An arginine at the end of a helix in the target, 3-dehydroquinate dehydratase, lay where both chains of an antibody Fv met the enzyme. Every structure and binding effect described here was computed, not measured.

Target sequence: METIMVINGPNLNRLGKREPDIYGRETLSDLHERLIKFAEARGYKADCRQSNHEGDIIDWIHEAEGRSSGVILNPGAFTHYSYAIRDAIASISVPVIEVHLSNVHARESFRHTSVTAPVTKGQIVGLGVIGYELAMLALLEGEKK

Starting Fv: VH: QVQLQESGPGLVKPSETLSLTCTVSGFSVSDYSGHWVRQAPGKGLEWLGVIYGIASTDYNTPFTSRLTISVDTSKNQFSLKLSSVTAADTAVYYCARLSSGPKDHWGQGTLVTVSS VL: EIVLTQSPDFQSVTPKEKVTITCRASQSVLRFLHWYQQKPDQSPKLLIKHASILESGIPSRFSGSGSGTDFTLTINSLEAEDAATYYCQQNFLLPITFGQGTKLEIK

Predicted starting complex, target first:
């Protein structure tokens, strides 16, 4: 499988405008273009998606099984309370890496818990847009488990 | 199945522009990156640049001022233009789909000679 | 730019011998190191991807190993058809770079 799926959750469509001191100034389109180029230079494809809707994210996680070799997931606030997304991740054999642009542990206390991280391959937080590229390298190098 | 084929003039005069086209079948140029690689006679392989499915490009540093790679999705082709050529640009030029996931695909290569 | 240095530049070998070619990267490329074979007047052919994964259709006498900066291509029992130039290639960082090549000839 030659595809990495990148799934961005709620409010990531506002990237570049919302709280740039926390999330950076790159837009979602800038991020997706950067990841597409990163994957393609290495012979892979990046399928980059964003939704504010929990159901879309769940359906895409299911779709990744049989279609991709890995998932990079930034579930936004769903990180902290969506057991539905957690169950979707646990239901597939494709590795999922959870990513956050900001260091969630340096923010409000409700952001310190991830209900999704325990069922992922790993978590990268606080490294901005580079965190997605690092997640991609981890998936590409570790194609086998 | 997947095929790439280079076409263009085999002889280019110094200071002029080298222009090549890669015609692709078996995949869409909008779905996969296209690469250009060259090899001077008796020498090694040199990566020139890439055009991504989104039509963005990246070039090897020595060529950033002289190289343009472009795509024509209606013809399923991508192209190379190298301006201000010298004898040092004499080489076999390959177009390729370079992939460490799926299989690599290379054109047959076309020799371009830069000579008066 | 990541420089790939191959050793040896040239080797004259007897059929059935084991041949070892090395590639050293100027900085870590993790496992994003690939091996190509090129015969005269032909385009390069991928042999080994990601340091050690044999490409479909390539004979099992070819193998690769290594990670980080030091990589090895091995031909366990050389055949006459293996006379070619071999290149390592990295795509960990742009620009994509190739080693200078190792030419194998049959004695």
């Amino acid at each position: 499988m030659e595809t990495i799926m990148v799934i961005n959750g709620p409010n990531l469509n506002r990237l570049g405008k919302r709280e740039p001191d926390i999330y950076g100034r790159e837009t979602l389109s800038d991020l997706h273009e950067r990841l597409i180029k990163f994957a393609e230079a290495r012979g892979y494809k990046a399928d980059c998606r964003q939704s504010n809707h929990e159901g879309d994210i769940i359906d895409w996680i299911h779709e990744a099984e049989g279609r991709s070799s890995g998932v990079i997931l930034n579930p936004g606030a769903f990180t902290h309370y969506s057991y539905a997304i957690r169950d979707a991740i646990a239901s597939i054999s494709v590795p999922v890496i959870e990513v956050h642009l900001s260091n969630v542990h340096a923010r409000e206390s409700f952001r310190h818990t991830s209900v999704t991280a325990p069922v992922t391959k790993g978590q990268i937080v606080g490294l901005g847009v580079i965190g997605y590229e690092l997640a991609m390298l981890a998936l590409l190098e570790g194609e086998k488990k | 199945q997947v095929q790439l084929q280079e076409s263009g003039p085999g002889l280019v005069k110094p200071s002029e522009t080298l222009s090549l086209t890669c015609t692709v079948s078996g995949f869409s140029v909008s779905d996969y990156s296209g690469h250009w690689v060259r090899q001077a006679p008796g020498k090694g392989l040199e990566w020139l640049g890439v055009i991504y499915g989104i039509a963005s490009t990246d070039y090897n540093t020595p060529f950033t001022s002289r190289l343009t790679i472009s795509v024509d999705t209606s013809k399923n082709q991508f192209s190379l233009k190298l301006s201000s050529v010298t004898a040092a640009d004499t080489a076999v030029y390959y177009c390729a789909r370079l992939s460490s996931g799926p299989k690599d695909h290379w054109g047959q290569g076309t020799l371009v000679t830069v000579s008066s | 730019e990541i420089v790939l240095t191959q050793s040896p530049d040239f080797q004259s070998v007897t059929p059935k011998e084991k041949v070892t070619i090395t590639c050293r990267a100027s900085q870590s490329v993790l496992r994003f190191l690939h091996w190509y074979q090129q015969k005269p007047d032909q385009s390069p052919k991928l042999l080994i991807k990601h340091a050690s994964i044999l490409e479909s259709g390539i004979p099992s006498r070819f193998s690769g190993s290594g990670s980080g900066t030091d990589f090895t291509l091995t031909i366990n029992s050389l055949e006459a058809e293996d006379a070619a130039t071999y290149y390592c290639q990295q795509n960990f960082l742009l620009p994509i770079t190739f080693g200078q090549g190792t030419k194998l000839e049959i004695k």

Numbering runs sequentially along each chain, without an antibody scheme. The arginine, target Arg42, followed a helical face bearing Lys37 and Glu40 and preceded a loop at Gly43 and Tyr44. The light chain also reached a second target helix, around Glu141.

Round 1 tested heavy-chain Y32E in CDR-H1, where tyrosine hydrogen-bonded to target Glu2 and rested against Lys45. The mutation yielded a predicted binder equivalent to the start, which remained the working design. Glutamate only grazed target Glu40 and Lys45, suggesting that the tyrosine's contacts were dispensable.

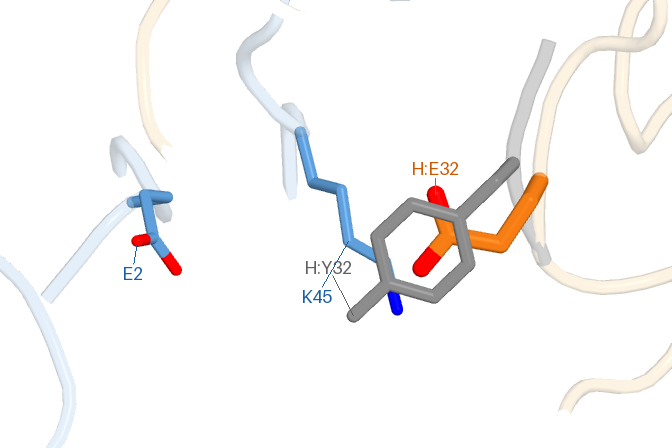
Heavy-chain Y32E, old side chain gray and new orange, with target Glu2 and Lys45 in blue. Only one of the repeated predictions is pictured each time, with dashes for its possible hydrogen bonds; the discussion ignores those that don't recur across predictions.

Round 2 made light-chain R31E in CDR-L1, replacing an arginine that lay against target Glu141. In simulations, the variant was predicted to bind less favorably than the working design. The new carboxylate sat near that of Glu141, probably repelling it, and heavy-chain Ser33 lost its hydrogen bond to target Glu40.

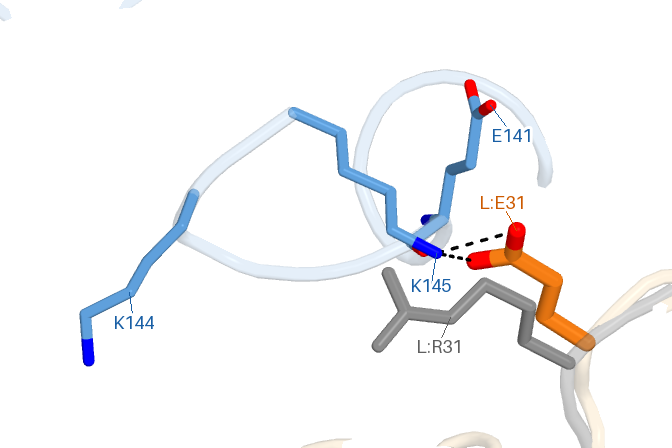
Light-chain R31E with target Glu141, Lys144 and Lys145.

Round 3 combined heavy-chain S56D in CDR-H2 and S100F in CDR-H3. The serines had hydrogen-bonded to target Lys37 and the Arg42 backbone, respectively. The prediction was enhanced binding, and both mutations entered the working design. Asp56 formed a salt bridge with target Lys37, Phe100 met target Gly43 through packing and a backbone hydrogen bond, and the heavy-chain Asp31 backbone bonded to target Lys45. Either charge pairing or added packing could have helped.

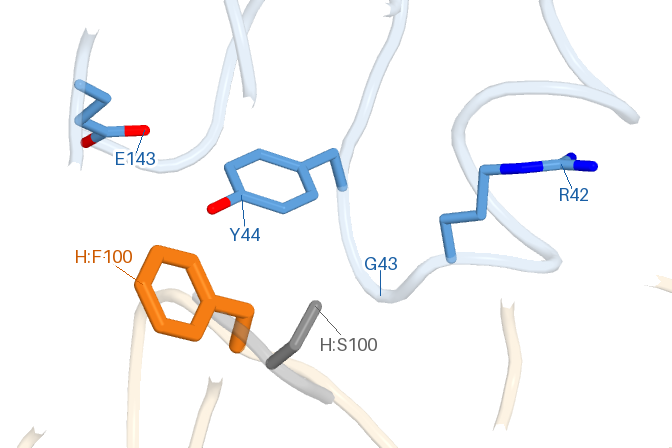
Heavy-chain S100F with target Arg42, Gly43, Tyr44 and Glu143.

Round 4 paired light-chain L30D in CDR-L1 with L93I in CDR-L3, where the leucines brushed target Glu141 and Arg42, respectively. The variant was expected to bind far less avidly than the working design. It could not be placed reliably, so repulsion between Asp30 and target Glu141 remained a conjecture.

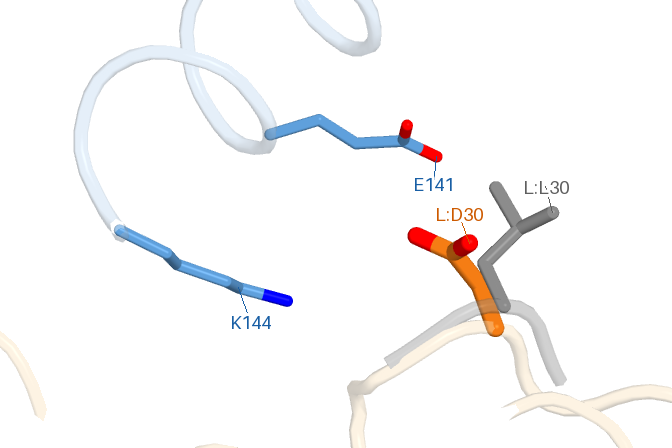
Light-chain L30D with target Glu141 and Lys144.

Round 5 joined heavy-chain G101N in CDR-H3 to light-chain H50W in CDR-L2. The glycine had skimmed target Glu2 and Gly43, while the histidine leaned on target Tyr44 and Lys144. The variant was predicted to associate far less readily, and its position was uncertain. Either larger side chain might have crowded the interface.

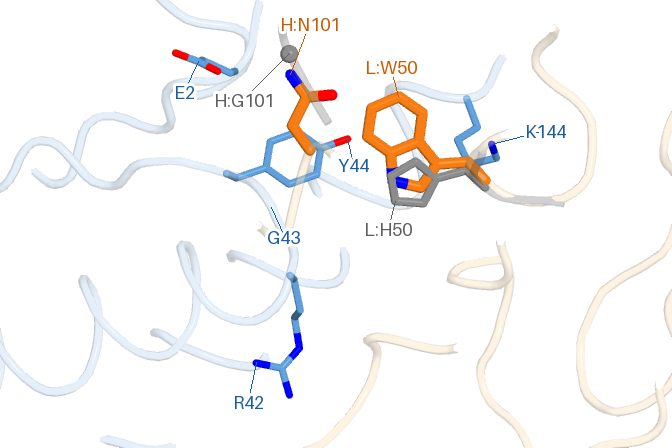
Light-chain H50W and heavy-chain G101N, overlaid on the earlier pose, with target Glu2, Arg42, Gly43, Tyr44 and Lys144.

Round 6 introduced heavy-chain K103F at a CDR-H3 lysine with no lasting target contact. It yielded a far tighter predicted binder and was kept. Phenylalanine made no steady contact either, but heavy-chain Leu98 now packed against target Ala41 and Gly43, and heavy-chain Phe100 against target Met1. Heavy-chain Asp31, Ser33 and Pro102 each lost a contact. The benefit was presumably indirect, perhaps a resettling of the loop.

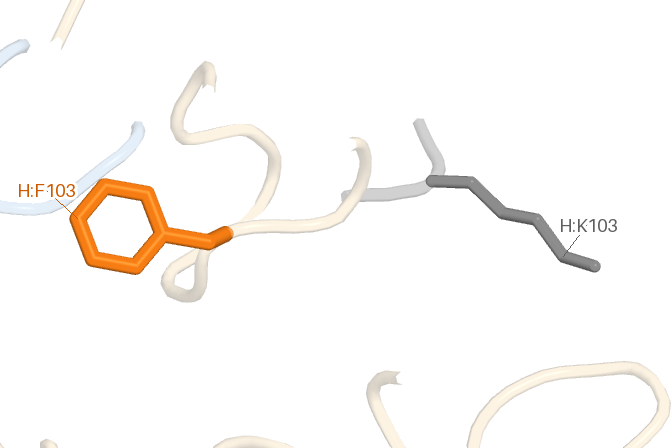
Heavy-chain K103F, with the old binder overlaid on the new pose and no target residue near enough to draw.

Round 7 tried heavy-chain Y52Q in CDR-H2, where the ring lay across target Lys37, Glu40 and Ala41. The variant was computed to bind far less favorably. The Fv shifted, bringing glutamine against target Met1, Glu40 and Lys45 and the Tyr44 backbone, while heavy-chain Tyr32 and Gly53 lost hydrogen bonds. The broad ring had probably held the antibody in register on the helix.

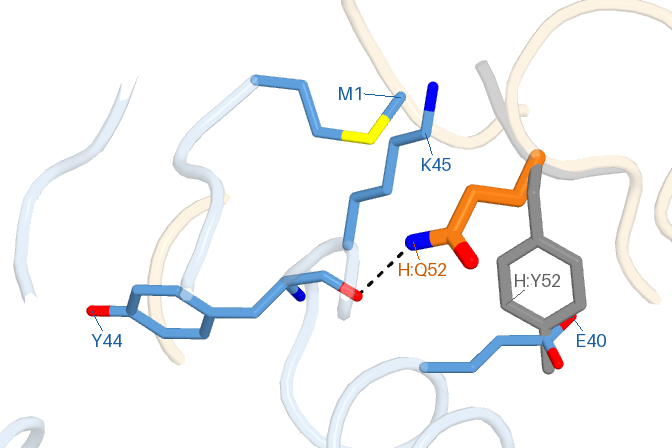
Heavy-chain Y52Q, the old binder overlaid on the new pose, with target Met1, Glu40, Tyr44 and Lys45.

Round 8 examined heavy-chain D56Y, replacing the aspartate paired with target Lys37. The prediction was greatly reduced binding. Tyrosine lay against target Glu33 and Ile36 instead, and although contacts formed elsewhere, heavy-chain Tyr32 let go of target Glu2 and Lys45. The bulky ring may have unsettled the fit.

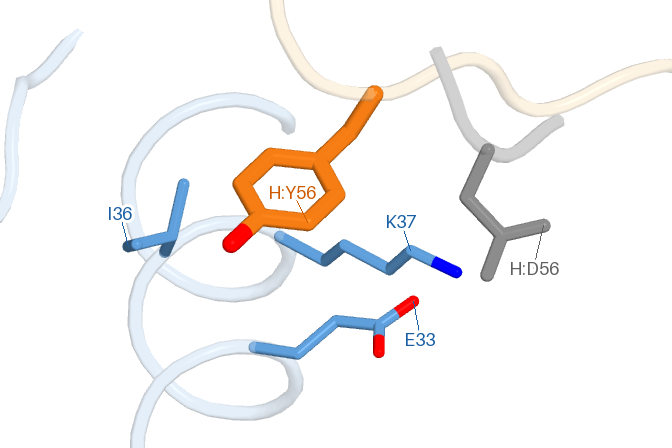
Heavy-chain D56Y with target Glu33, Ile36 and Lys37.

Round 9 made heavy-chain G101M, where glycine lightly touched target Arg42, Gly43 and Tyr44. The variant was expected to bind far less avidly and had no dependable placement. Together with round 5, this suggested little room for a side chain beside the target loop, or a backbone shape requiring glycine.

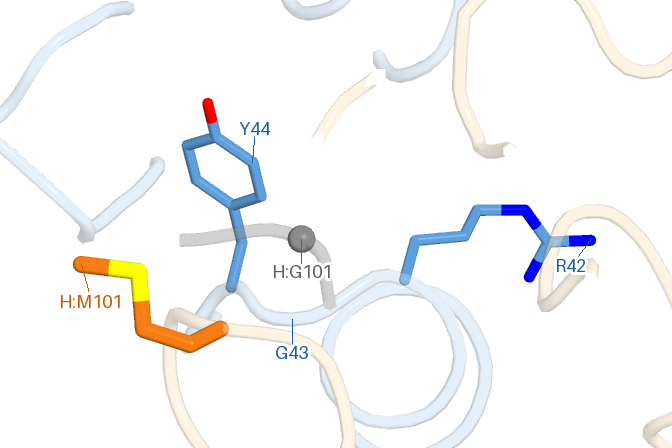
Heavy-chain G101M with target Arg42, Gly43 and Tyr44.

Round 10 combined heavy-chain I54L and D56N in CDR-H2. Isoleucine had covered target Glu33, Ile36 and Lys37, beside the aspartate's salt bridge. The variant was predicted to associate far less readily. No trustworthy structure emerged, and the effects of altered branching and lost charge could not be separated.

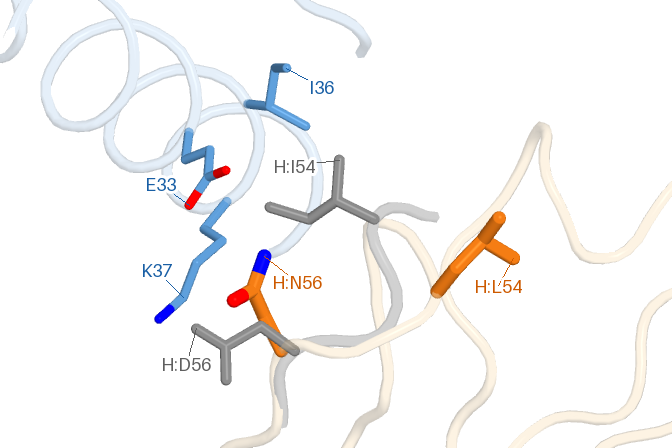
Heavy-chain I54L and D56N, overlaid on the earlier pose, with target Glu33, Ile36 and Lys37.

Round 11 tested heavy-chain Y32N, where tyrosine now packed against and hydrogen-bonded to target Glu2 and Lys45. It yielded a predicted binder equivalent to the working design and was not kept. Asparagine retained only a hydrogen bond to Lys45, again implying that the ring was optional.

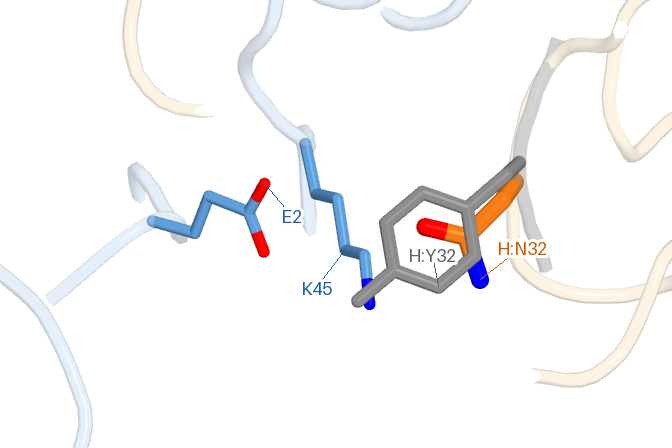
Heavy-chain Y32N with target Glu2 and Lys45.

Round 12 applied heavy-chain D56S, returning the salt-bridge partner of target Lys37 to serine. In simulations, the variant was predicted to bind about as favorably as the working design, which kept aspartate. Serine still touched Lys37, and heavy-chain Asp58 took over the salt bridge, apparently compensating. This hinted that Phe100 had mattered more in round 3, although the background had since changed.

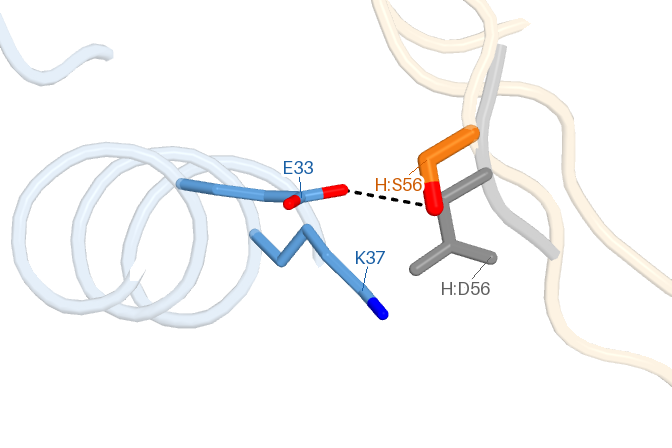
Heavy-chain D56S with target Glu33 and Lys37.

Round 13 introduced heavy-chain G53T in CDR-H2, where glycine hydrogen-bonded to target Glu40 through its backbone. The prediction was enhanced binding, and the mutation joined the working design. Threonine preserved that bond and added another, along with packing against Glu40; its hydroxyl and methyl groups probably suited the glutamate's charged tip and nonpolar stem. Heavy-chain Ser33 also settled against Glu40, while heavy-chain Tyr52 left target Ala41.

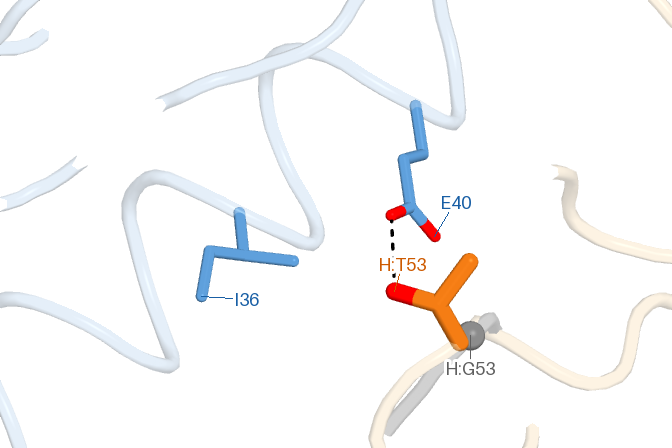
Heavy-chain G53T with target Ile36 and Glu40.

Round 14 tried light-chain F92K in CDR-L3, where phenylalanine touched target Leu137 and its backbone hydrogen-bonded to target Arg42. The variant was expected to bind about as well as the working design and was set aside. Lysine kept only the backbone bond, so the ring's packing seemed to contribute little.

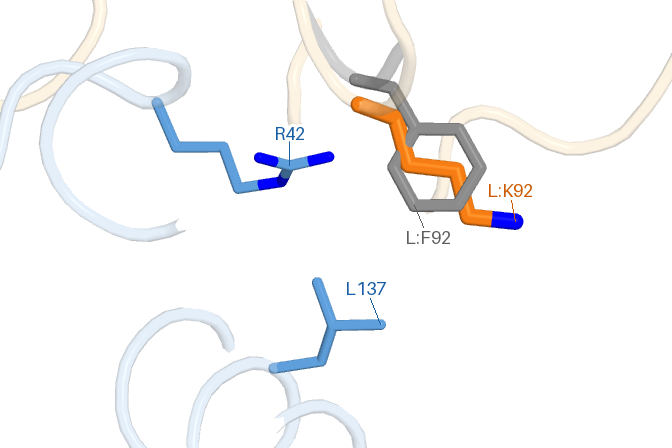
Light-chain F92K with target Arg42 and Leu137.

Round 15 replaced the same phenylalanine through light-chain F92R. This variant was predicted to associate about as readily as the working design, which stayed unchanged. Again only the backbone bond to target Arg42 survived, an interaction that different side chains can support.

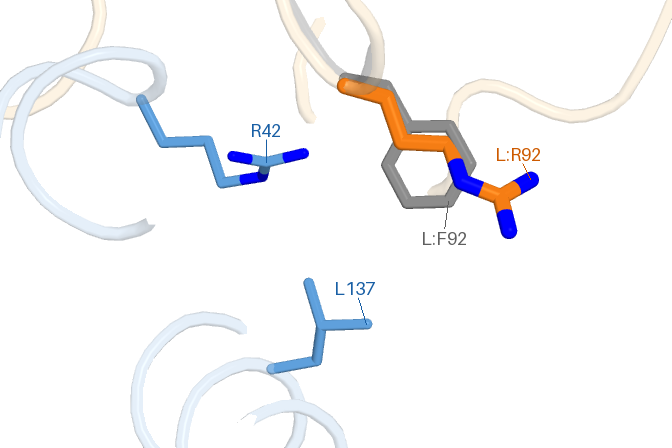
Light-chain F92R with target Arg42 and Leu137.

Round 16 paired heavy-chain I54W and F100R. Isoleucine had rested on target Glu33, Ile36 and Lys37; phenylalanine had packed against target Met1 and Glu2, its backbone bonding to Gly43 and Tyr44. The pair yielded a far looser predicted binder. Arg100 gained a salt bridge to target Glu143, but Trp54 moved onto target Glu40, to which heavy-chain Thr53 lost both hydrogen bonds, and heavy-chain Asp56 neared the like-charged target Glu33. Crowding by tryptophan was plausible, though neither mutation was tested alone.

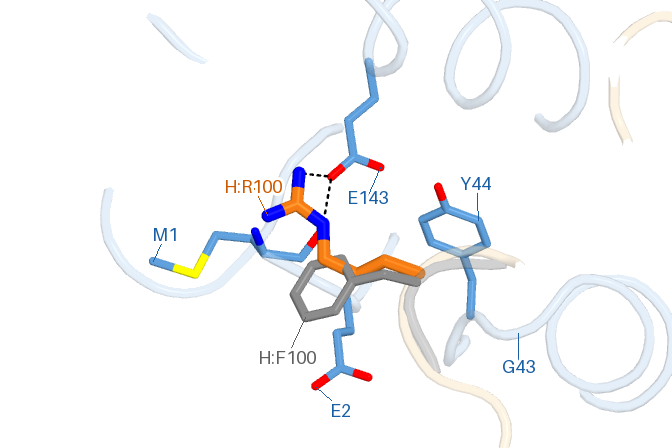
Heavy-chain F100R with target Met1, Glu2, Gly43, Tyr44 and Glu143.

The best design carried heavy-chain G53T, S56D, S100F and K103F and was predicted to bind far better than the start.

Final Fv: VH: QVQLQESGPGLVKPSETLSLTCTVSGFSVSDYSGHWVRQAPGKGLEWLGVIYTIADTDYNTPFTSRLTISVDTSKNQFSLKLSSVTAADTAVYYCARLSFGPFDHWGQGTLVTVSS VL: EIVLTQSPDFQSVTPKEKVTITCRASQSVLRFLHWYQQKPDQSPKLLIKHASILESGIPSRFSGSGSGTDFTLTINSLEAEDAATYYCQQNFLLPITFGQGTKLEIK

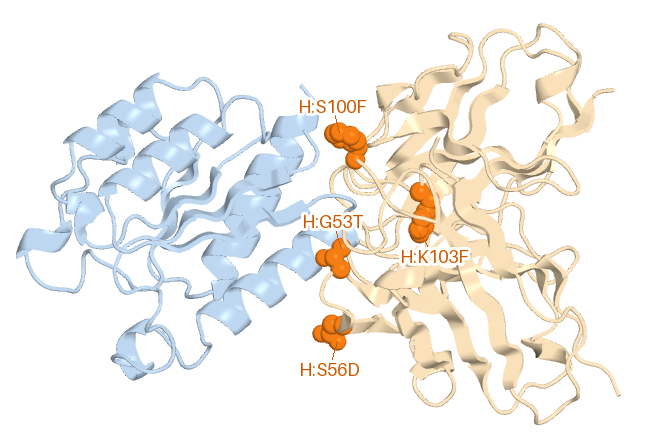
The final complex, target pale blue and binder pale orange, with side chains that differ from the start as orange spheres.

The predictions favored a close CDR-H2 fit along the target helix from Glu33 to Glu40: heavy-chain tyrosine at 52, threonine at 53, probably isoleucine at 54, and aspartate or serine at 56, with a carboxylate within reach of target Lys37. In CDR-H3 they favored glycine at heavy-chain 101, phenylalanine at 103 behind the interface and, less certainly, phenylalanine at 100. Heavy-chain 32 and light-chain 92 tolerated the polar replacements tried. The predictions argued against removing the ring at heavy-chain 52, adding bulk at heavy-chain 56 or 101, and placing an acidic light-chain residue beside target Glu141.